Student: The target is the DUF2097 domain-containing protein from Methanobacteriaceae. Target sequence (possibly one domain of the protein): MEKILKMDCDEAISYVKDNVNDYDYLELSYNRVFTPGEVISVETDHLKGKDVCNVMIQVKGDTVRNTILIDLEEVKDDLIEMRHVPKDKEEGILIEIERCEI
Starting minibinder, 85 residues: NEKELLKKAKKIAVKMYLAAKKEGDEEGMETSVKAILAIRKYYKTGDKAADELFNAFENLYYMMESYGLTDEELEETYNKIKALR

Structure prediction before any mutation:
Amino acid sequence: MEKILKMDCDEAISYVKDNVNDYDYLELSYNRVFTPGEVISVETDHLKGKDVCNVMIQVKGDTVRNTILIDLEEVKDDLIEMRHVPKDKEEGILIEIERCEI
Amino acid sequence: NEKELLKKAKKIAVKMYLAAKKEGDEEGMETSVKAILAIRKYYKTGDKAADELFNAFENLYYMMESYGLTDEELEETYNKIKALR
């Protein structure tokens, strides 16, 4: 049975930073975009007074064209849902994201 | 160890990707992604992907040299990846 967590958008970004590792499976739903795939990289930074959380996901296959980078801080207000399956696990964690103000 | 080497190699490739993205350099971005994917393949399959990894990382190395991003860590990582073959 899949575990369900509820959190706001800031907590969701913290979840990714703290719990999502290379080669885990991650589905991101934000606005009208659904990005399912294998996590290649999670890199955080602080640039010009702004936090950055870059997640690189390989959507399908092994081609360069199917590998995308998403700054979660940039899409923060549009995040709706994530599904995280740690590598070597069969069951995932569904994360329902409560709307962040502004 | 080998896991730490691949971890360093991935961080280097992501650094190049971000530098290329800042400049709008699609070739640099593609070179970086190819290196990242080759690292992933080597992590999953081991020695039979070592040649592909080296070739991809060598291309990354030359791209980073053109950006002036070479340092001792890159040189060490390059040589260690070369030795995997």
Every structure and binding effect discussed here is computed from structure-based predictions; none is a measurement.

Student: Start with E30->D/L37->I, both on the binder's helix 2. E30 packs against the target's V64, and L37 only grazes the target's Q58, D62, T63 and V64. Up, down, or flat for predicted binding?

Tutor: Flat, by prediction, so the starting design stays the current lead. D30 still rests on V64, and I37 sits more firmly on D62 and T63. Elsewhere, the binder's K10 gains contact with the target's I40 while R40 loses it. Both substitutions keep the side chain's character, acid for acid and aliphatic for aliphatic, which probably explains the small effect.

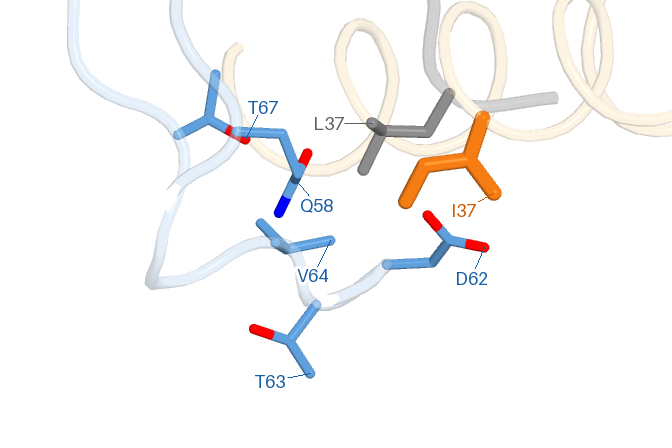
Close-up of L37->I, with the old side chain in gray, the new one in orange and the target's Q58, D62, T63, V64 and T67 in blue. The close-ups each come from a single predicted structure, whose polar contacts are dashed; the discussion ignores those that don't recur across predictions.

Student: At the same position, could L37->F alone boost the binder's hold on the target?

Tutor: No, predicted binding likely stays level, and the current lead is unchanged. F37 packs on the target's Q58 and D62, and the binder's M29 picks up V64, while R40 again loses the target's I40. The new ring meets mostly polar neighbors, so its extra greasy surface may gain little.

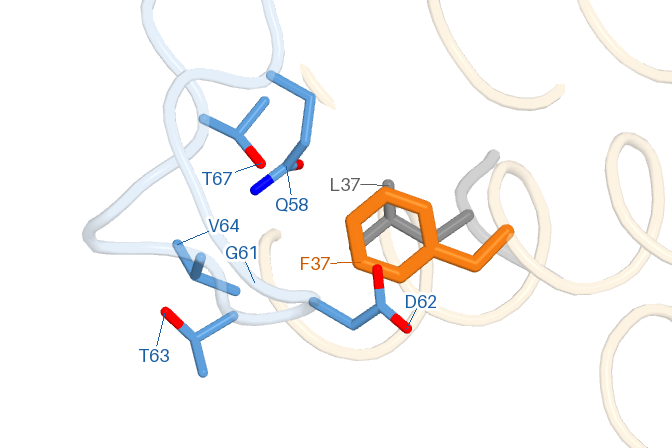
Close-up of L37->F beside the target's Q58, G61, D62, T63, V64 and T67.

Student: Next is I36->F/I39->V, also on helix 2. I36 packs on the target's I40 and M56; I39 lies at the edge of Y23. Helps, hurts, or neutral?

Tutor: Hurts, according to the prediction, so the current lead stays. The variant's placement on the target is too uncertain to read contacts from. Phenylalanine is bulkier than isoleucine and may fit poorly against I40 and M56, but the pair doesn't show which substitution is responsible.

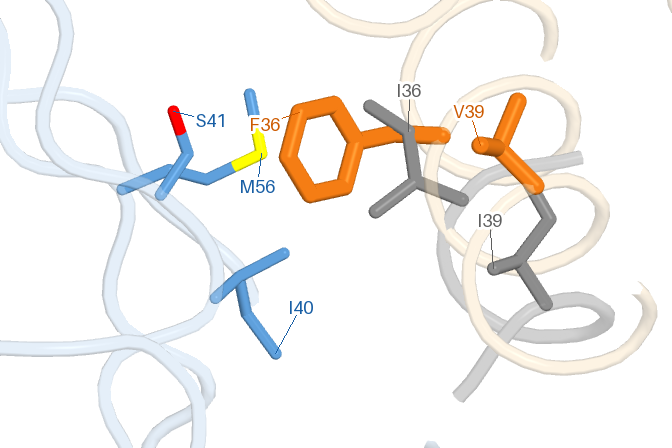
Close-up of I36->F/I39->V near the target's I40, S41 and M56.

Student: Take Y17->F/K41->D. Y17, on helix 1, packs on the target's M56 and L69, while K41, on helix 2, has no steady contact with the target. Does this hurt predicted binding?

Tutor: No, it's predicted to help, and this variant becomes the current lead. F17 keeps both contacts, D41 still touches nothing steadily, and K21 now reaches L69, though R40 loses the target's I40. Dropping tyrosine's polar hydroxyl may suit the greasy M56 and L69. K41->D came along too, so the gain can't be assigned to F17 alone.

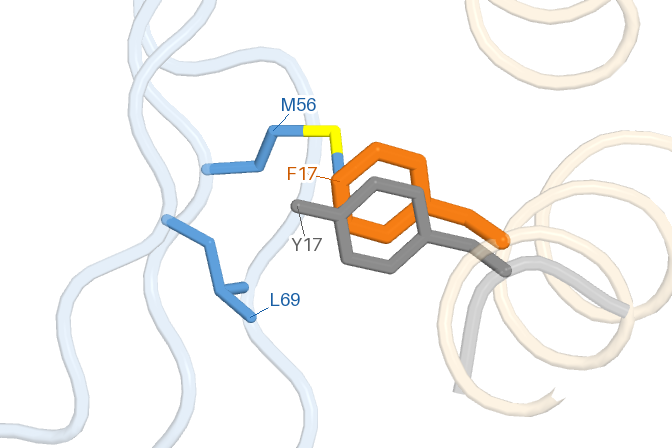
Close-up of Y17->F with the target's M56 and L69.

Student: Now K10->R/V33->N. K10, on helix 1, forms salt bridges with the target's D22 and E43 and packs on S41. V33, on helix 2, packs on V64 and T67. Does this affect how the binder is expected to bind?

Tutor: It seems to: predicted binding weakens, and the current lead stays. There is no dependable model of the new contacts. Arginine keeps the positive charge, whereas asparagine puts a polar group where valine met V64, a plausible source of the loss. The two substitutions aren't separated, however.

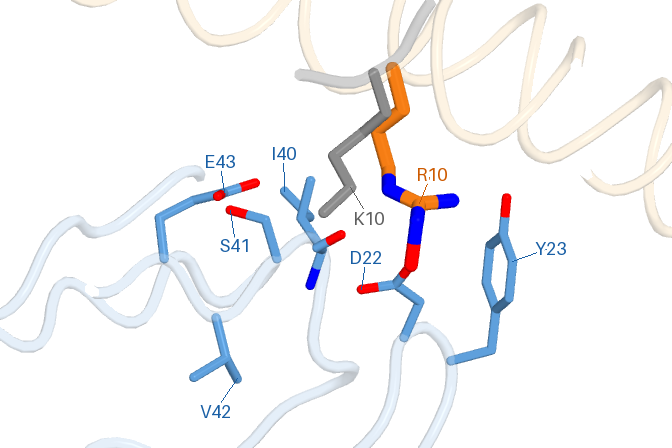
Close-up of K10->R near the target's D22, Y23, I40, S41, V42 and E43.

Student: V14->N is a single substitution on helix 1, where V14 just brushes the target's S41 and E43. Does it reduce predicted affinity?

Tutor: No, predicted affinity seems to increase, and this is the new current lead. The binder shifts on the target, and N14 now packs on L69. K7 gains a salt bridge with E43 and an H-bond to the backbone of T44; K10 gives up D22 for an H-bond to the backbone of V42. K21's contact with L69 and R40's salt bridge with D62 disappear. The new polar contacts may outweigh those losses.

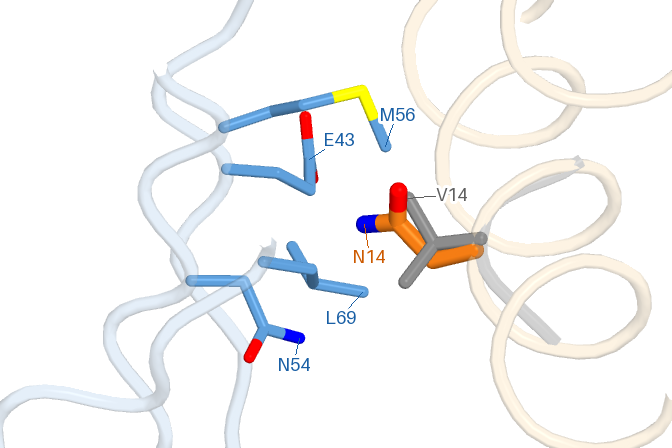
Close-up of V14->N, with the old binder laid onto the new pose, near the target's E43, N54, M56 and L69.

Student: L18->R/I36->K puts two positive charges where there were none. L18, on helix 1, packs on the target's L69, and I36 still covers I40 and M56. Up, down, or flat?

Tutor: Down, and by a large margin in the prediction; the current lead stays. The modelled position of this variant isn't reliable enough to list contacts. A charge at position 36 would face the greasy I40 and M56, a likely mismatch. What R18 does by itself remains open.

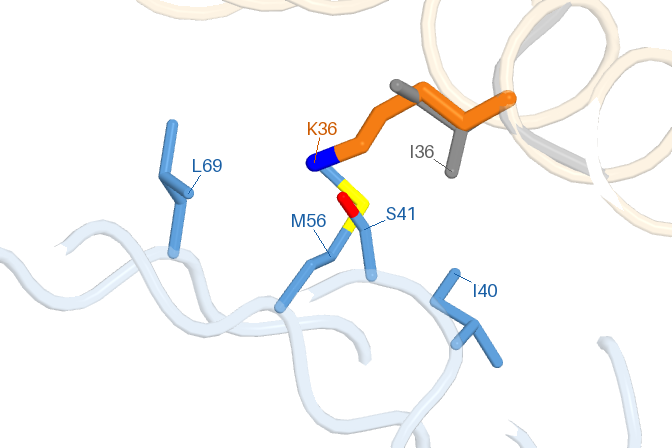
Close-up of I36->K, with the variant laid onto the earlier design's pose, near the target's I40, S41, M56 and L69.

Student: Could I36->K do better with E52->D instead? E52, on helix 3, has no steady target contact.

Tutor: No, this variant too is predicted to bind far worse, so the current lead stays. K36 still touches I40 and M56 and even adds an H-bond to S41. The pose shifts again: K10 returns to D22 and loses the V42 backbone, N14 packs on E43, and K7 loses its bonds to E43 and T44. Placing a charge against two greasy residues probably costs more than the H-bond to S41 repays.

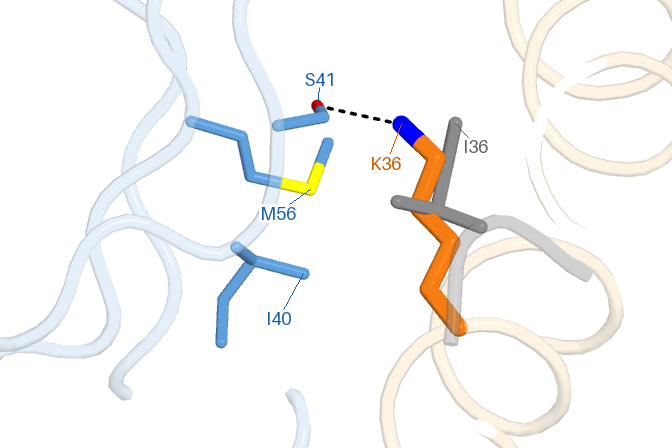
Close-up of I36->K with the target's I40, S41 and M56.

Student: Rate I36->V/R40->I/K44->S. I36 packs on the target's I40 and M56. R40 packs on D22, Y23 and I40 and forms a salt bridge with E38. K44, in the loop after helix 2, packs on Y23.

Tutor: Helps, by prediction, and it becomes the current lead. V36 keeps both of its contacts. The binder's I40 keeps the packing but not the salt bridge, and S44 has no steady contact. K10 now pairs with D22 and H-bonds to the backbone of the target's I40, while K11 H-bonds to the backbone of T44; K7's bonds to E43 and T44 and K10's to V42 are lost. Valine preserves the greasy match at 36, but three substitutions arrived together, so none earns the credit.

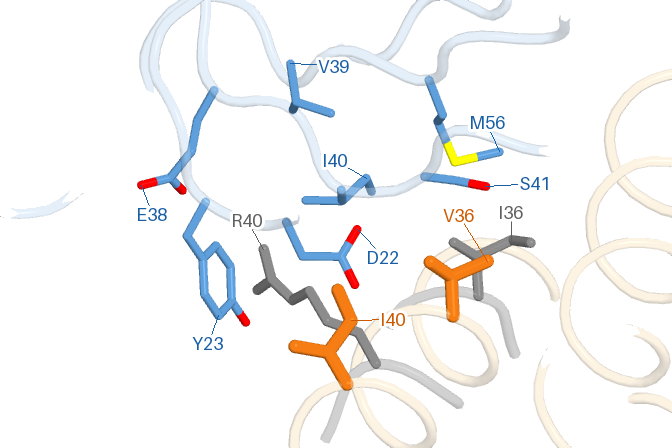
Close-up of R40->I/I36->V near the target's D22, Y23, E38, V39, I40, S41 and M56.

Student: What about K11->E/V36->S? K11, on helix 1, packs on the target's E43 and H-bonds to the backbone of T44; V36 packs on I40 and M56. Does that hurt?

Tutor: Yes, predicted binding drops sharply, and the current lead stays. The new contacts can't be modelled with confidence. E11 would bring a negative charge toward E43, and S36 would put a polar group against I40 and M56. Either could be to blame.

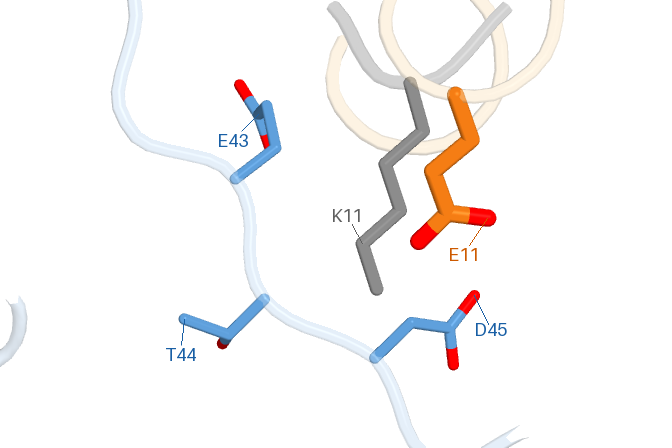
Close-up of K11->E near the target's E43, T44 and D45.

Student: Then V36->A/T45->E keeps position 36 nonpolar but smaller. T45 is a loop residue without steady target contact. Does it change predicted binding?

Tutor: It seems to: predicted binding weakens greatly, and the current lead stays. Again the pose is uncertain. Alanine is probably too small to cover I40 and M56 as valine does, though a contribution from E45 can't be excluded.

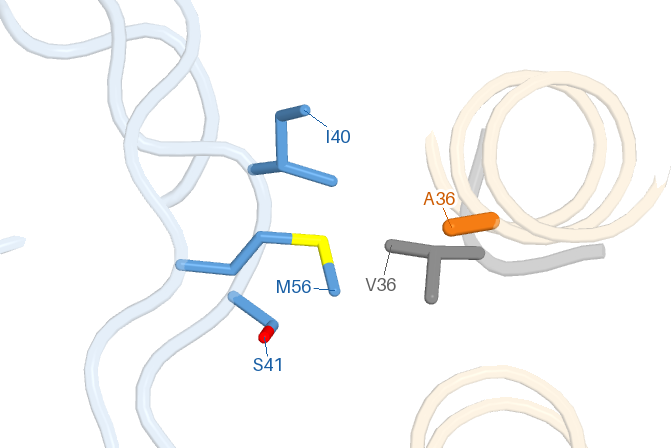
Close-up of V36->A near the target's I40, S41 and M56.

Student: K10->E reverses a charge. K10 has a salt bridge with the target's D22, an H-bond to the backbone of I40 and packing on E43. Does predicted affinity fall?

Tutor: Yes, it seems to fall a long way, so the current lead stays. E10 packs on S41 and H-bonds to it and to the backbone of V42, while K11 trades the T44 backbone for a salt bridge with D45. But E10 also sits close to D22, and repulsion between those two negative charges likely dominates. With only one substitution, the drop belongs to position 10.

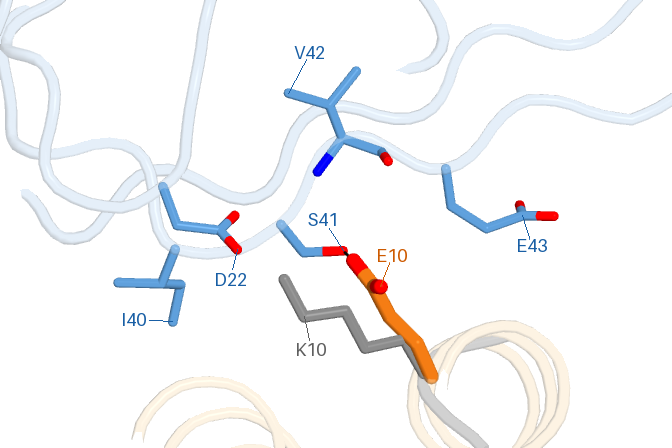
Close-up of K10->E near the target's D22, I40, S41, V42 and E43.

Student: If charge matters there, consider K10->R/L37->F. K10's contacts are as before, and L37 now packs on the target's I40. Up, down, or flat?

Tutor: Down, far down in the prediction, and the current lead stays. No trustworthy contacts are available for either new residue. Arginine retains the positive charge, so charge alone doesn't explain the result, and the pair leaves the cause unresolved.

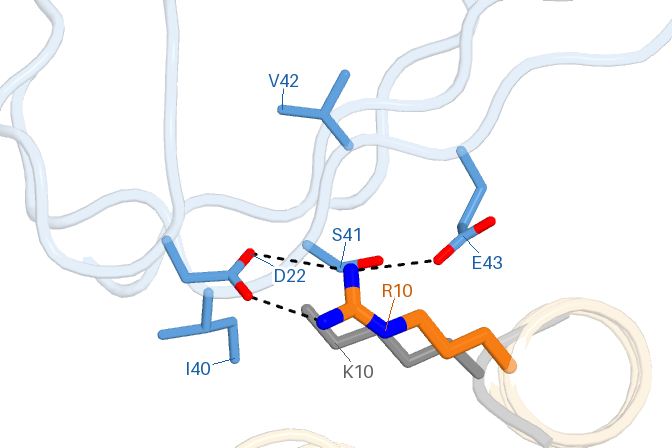
Close-up of K10->R near the target's D22, I40, S41, V42 and E43.

Student: Could L18->F strengthen predicted binding by putting a larger greasy surface on the target's L69, where L18 already packs?

Tutor: No, it's predicted to weaken binding severely, and the current lead stays. F18 still packs on L69, so the contacts don't explain the loss. A bulkier ring may simply fit less well here.

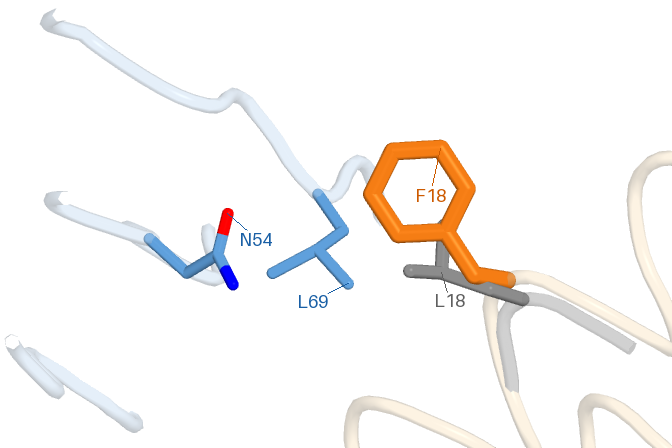
Close-up of L18->F with the target's N54 and L69.

Student: Rate K7->Y/K10->R/F17->I, all on helix 1. K7 barely reaches the target's E43, K10 holds D22 and the I40 backbone, and F17 packs on M56, T67 and L69.

Tutor: Hurts, with a large predicted loss; the current lead stays. The variant has no well-defined placement to inspect. Isoleucine lacks the broad aromatic face that F17 lays on M56, T67 and L69, which may contribute, but the three changes can't be separated.

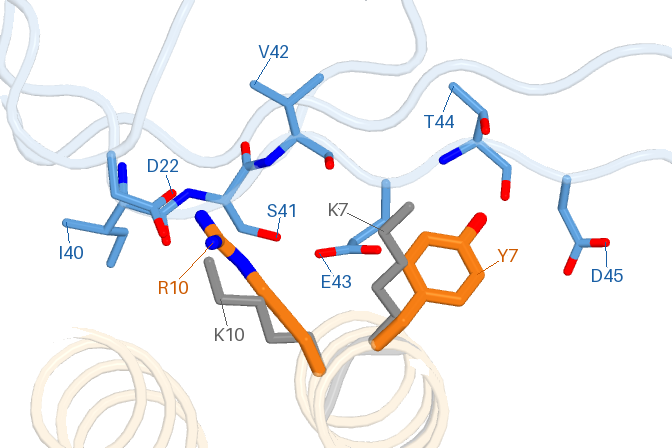
Close-up of K10->R/K7->Y, with the variant laid onto the earlier design's pose, near the target's D22, I40, S41, V42, E43, T44 and D45.

Student: Does E30->L hurt? E30 packs on the target's V64, so a greasy side chain sounds reasonable.

Tutor: Yes, predicted binding falls steeply, and the current lead stays. L30 packs on V64 just as E30 does, so the contacts give no explanation. Matching a greasy neighbor isn't always enough.

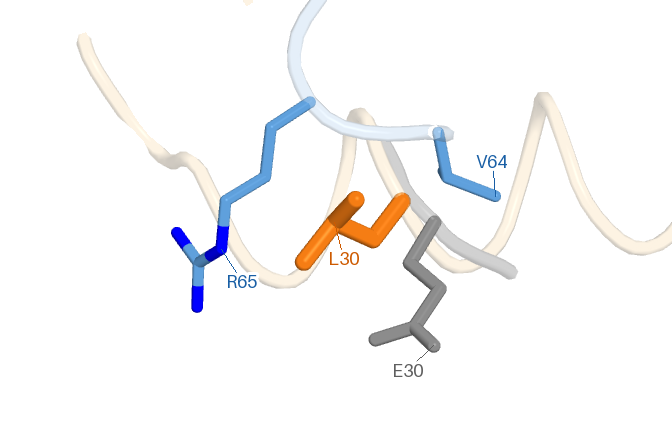
Close-up of E30->L near the target's V64 and R65.

Student: L18->R/I40->R brings arginine to both positions. L18 packs on the target's L69, and the binder's I40 packs on D22, Y23 and the target's I40. Does this alter predicted binding?

Tutor: It seems to: predicted binding improves, and this is the new current lead. R18 still packs on L69 and adds an H-bond to N54. R40 keeps the old packing and forms a salt bridge with E38. K10 swaps D22 and the I40 backbone for the V42 backbone, K11 swaps the T44 backbone for a salt bridge with D45, and N14 H-bonds to E43. Arginine's charge suits acidic E38, a likely part of the gain, though the pair isn't split.

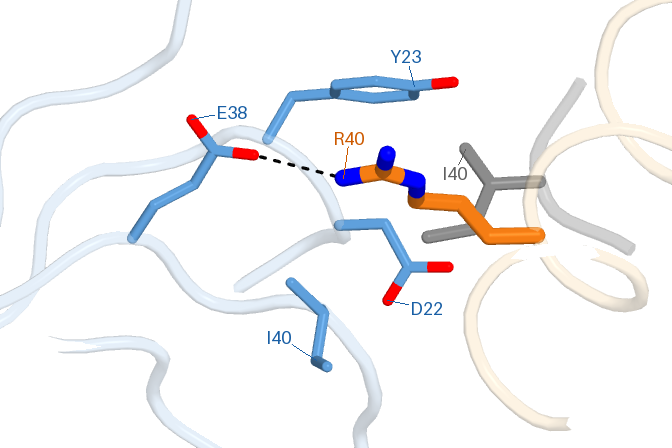
Close-up of I40->R near the target's D22, Y23, E38 and I40.

Student: Last, A49->L, in a loop with no steady target contact. Does it reduce predicted affinity?

Tutor: No, predicted affinity seems to increase, and the variant becomes the current lead. Yet L49 doesn't touch the target either, and S44 loses an H-bond to Y23. The interface contacts don't explain this gain.

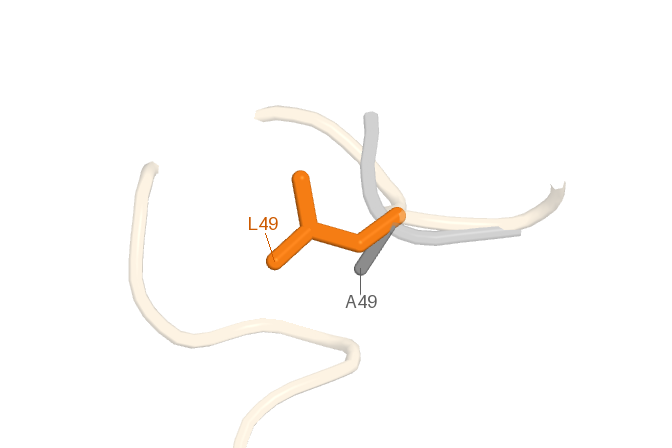
Close-up of A49->L, with no target residue close enough to be drawn.

Student: Which design is best overall, then?

Tutor: The A49->L variant, predicted to bind far better than the starting design. Its sequence: NEKELLKKAKKIANKMFRAAKKEGDEEGMETSVKAVLAIRDYYSTGDKLADELFNAFENLYYMMESYGLTDEELEETYNKIKALR

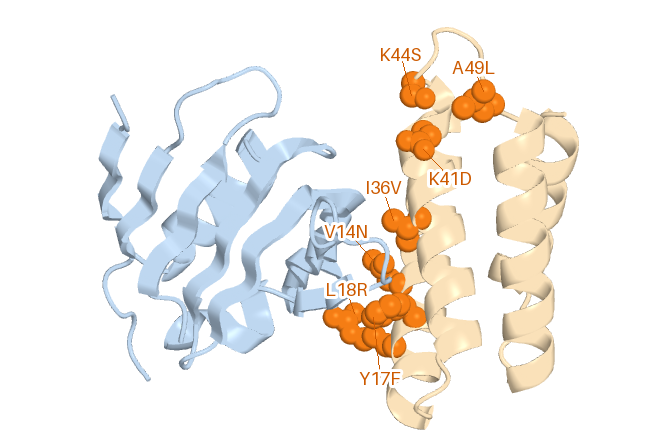
The whole final complex, with the target in pale blue, the binder in pale orange and the side chains that differ from the start as orange spheres.

Student: What does this target want from a binder?

Tutor: The predictions favor a greasy center with charged and polar groups around it. Position 36 should carry valine or isoleucine against I40 and M56: lysine, serine, alanine and phenylalanine all appear in losing variants, though always with a partner. Position 17 favors phenylalanine over M56, T67 and L69, with the same caution about partners.

Around that center, keep lysine at 10, near D22, E43 and the V42 backbone. Glutamate there fails alone; arginine appears only in losing combinations. Lysine at 11 suits E43 and D45, and asparagine at 14 is favored by itself. Arginine at 40 can pair with E38, although isoleucine also appears in an improved variant. At 18, leucine or arginine can work beside L69 and N54, but phenylalanine is predicted to hurt.

Keep an acid at 30, since leucine fails there despite touching V64. Position 37 tolerates isoleucine or phenylalanine in the early design, but that may not carry over to later ones. Above all, avoid negative charge near D22 and a charged side chain over I40 and M56. Whether any of these designs really binds remains unknown.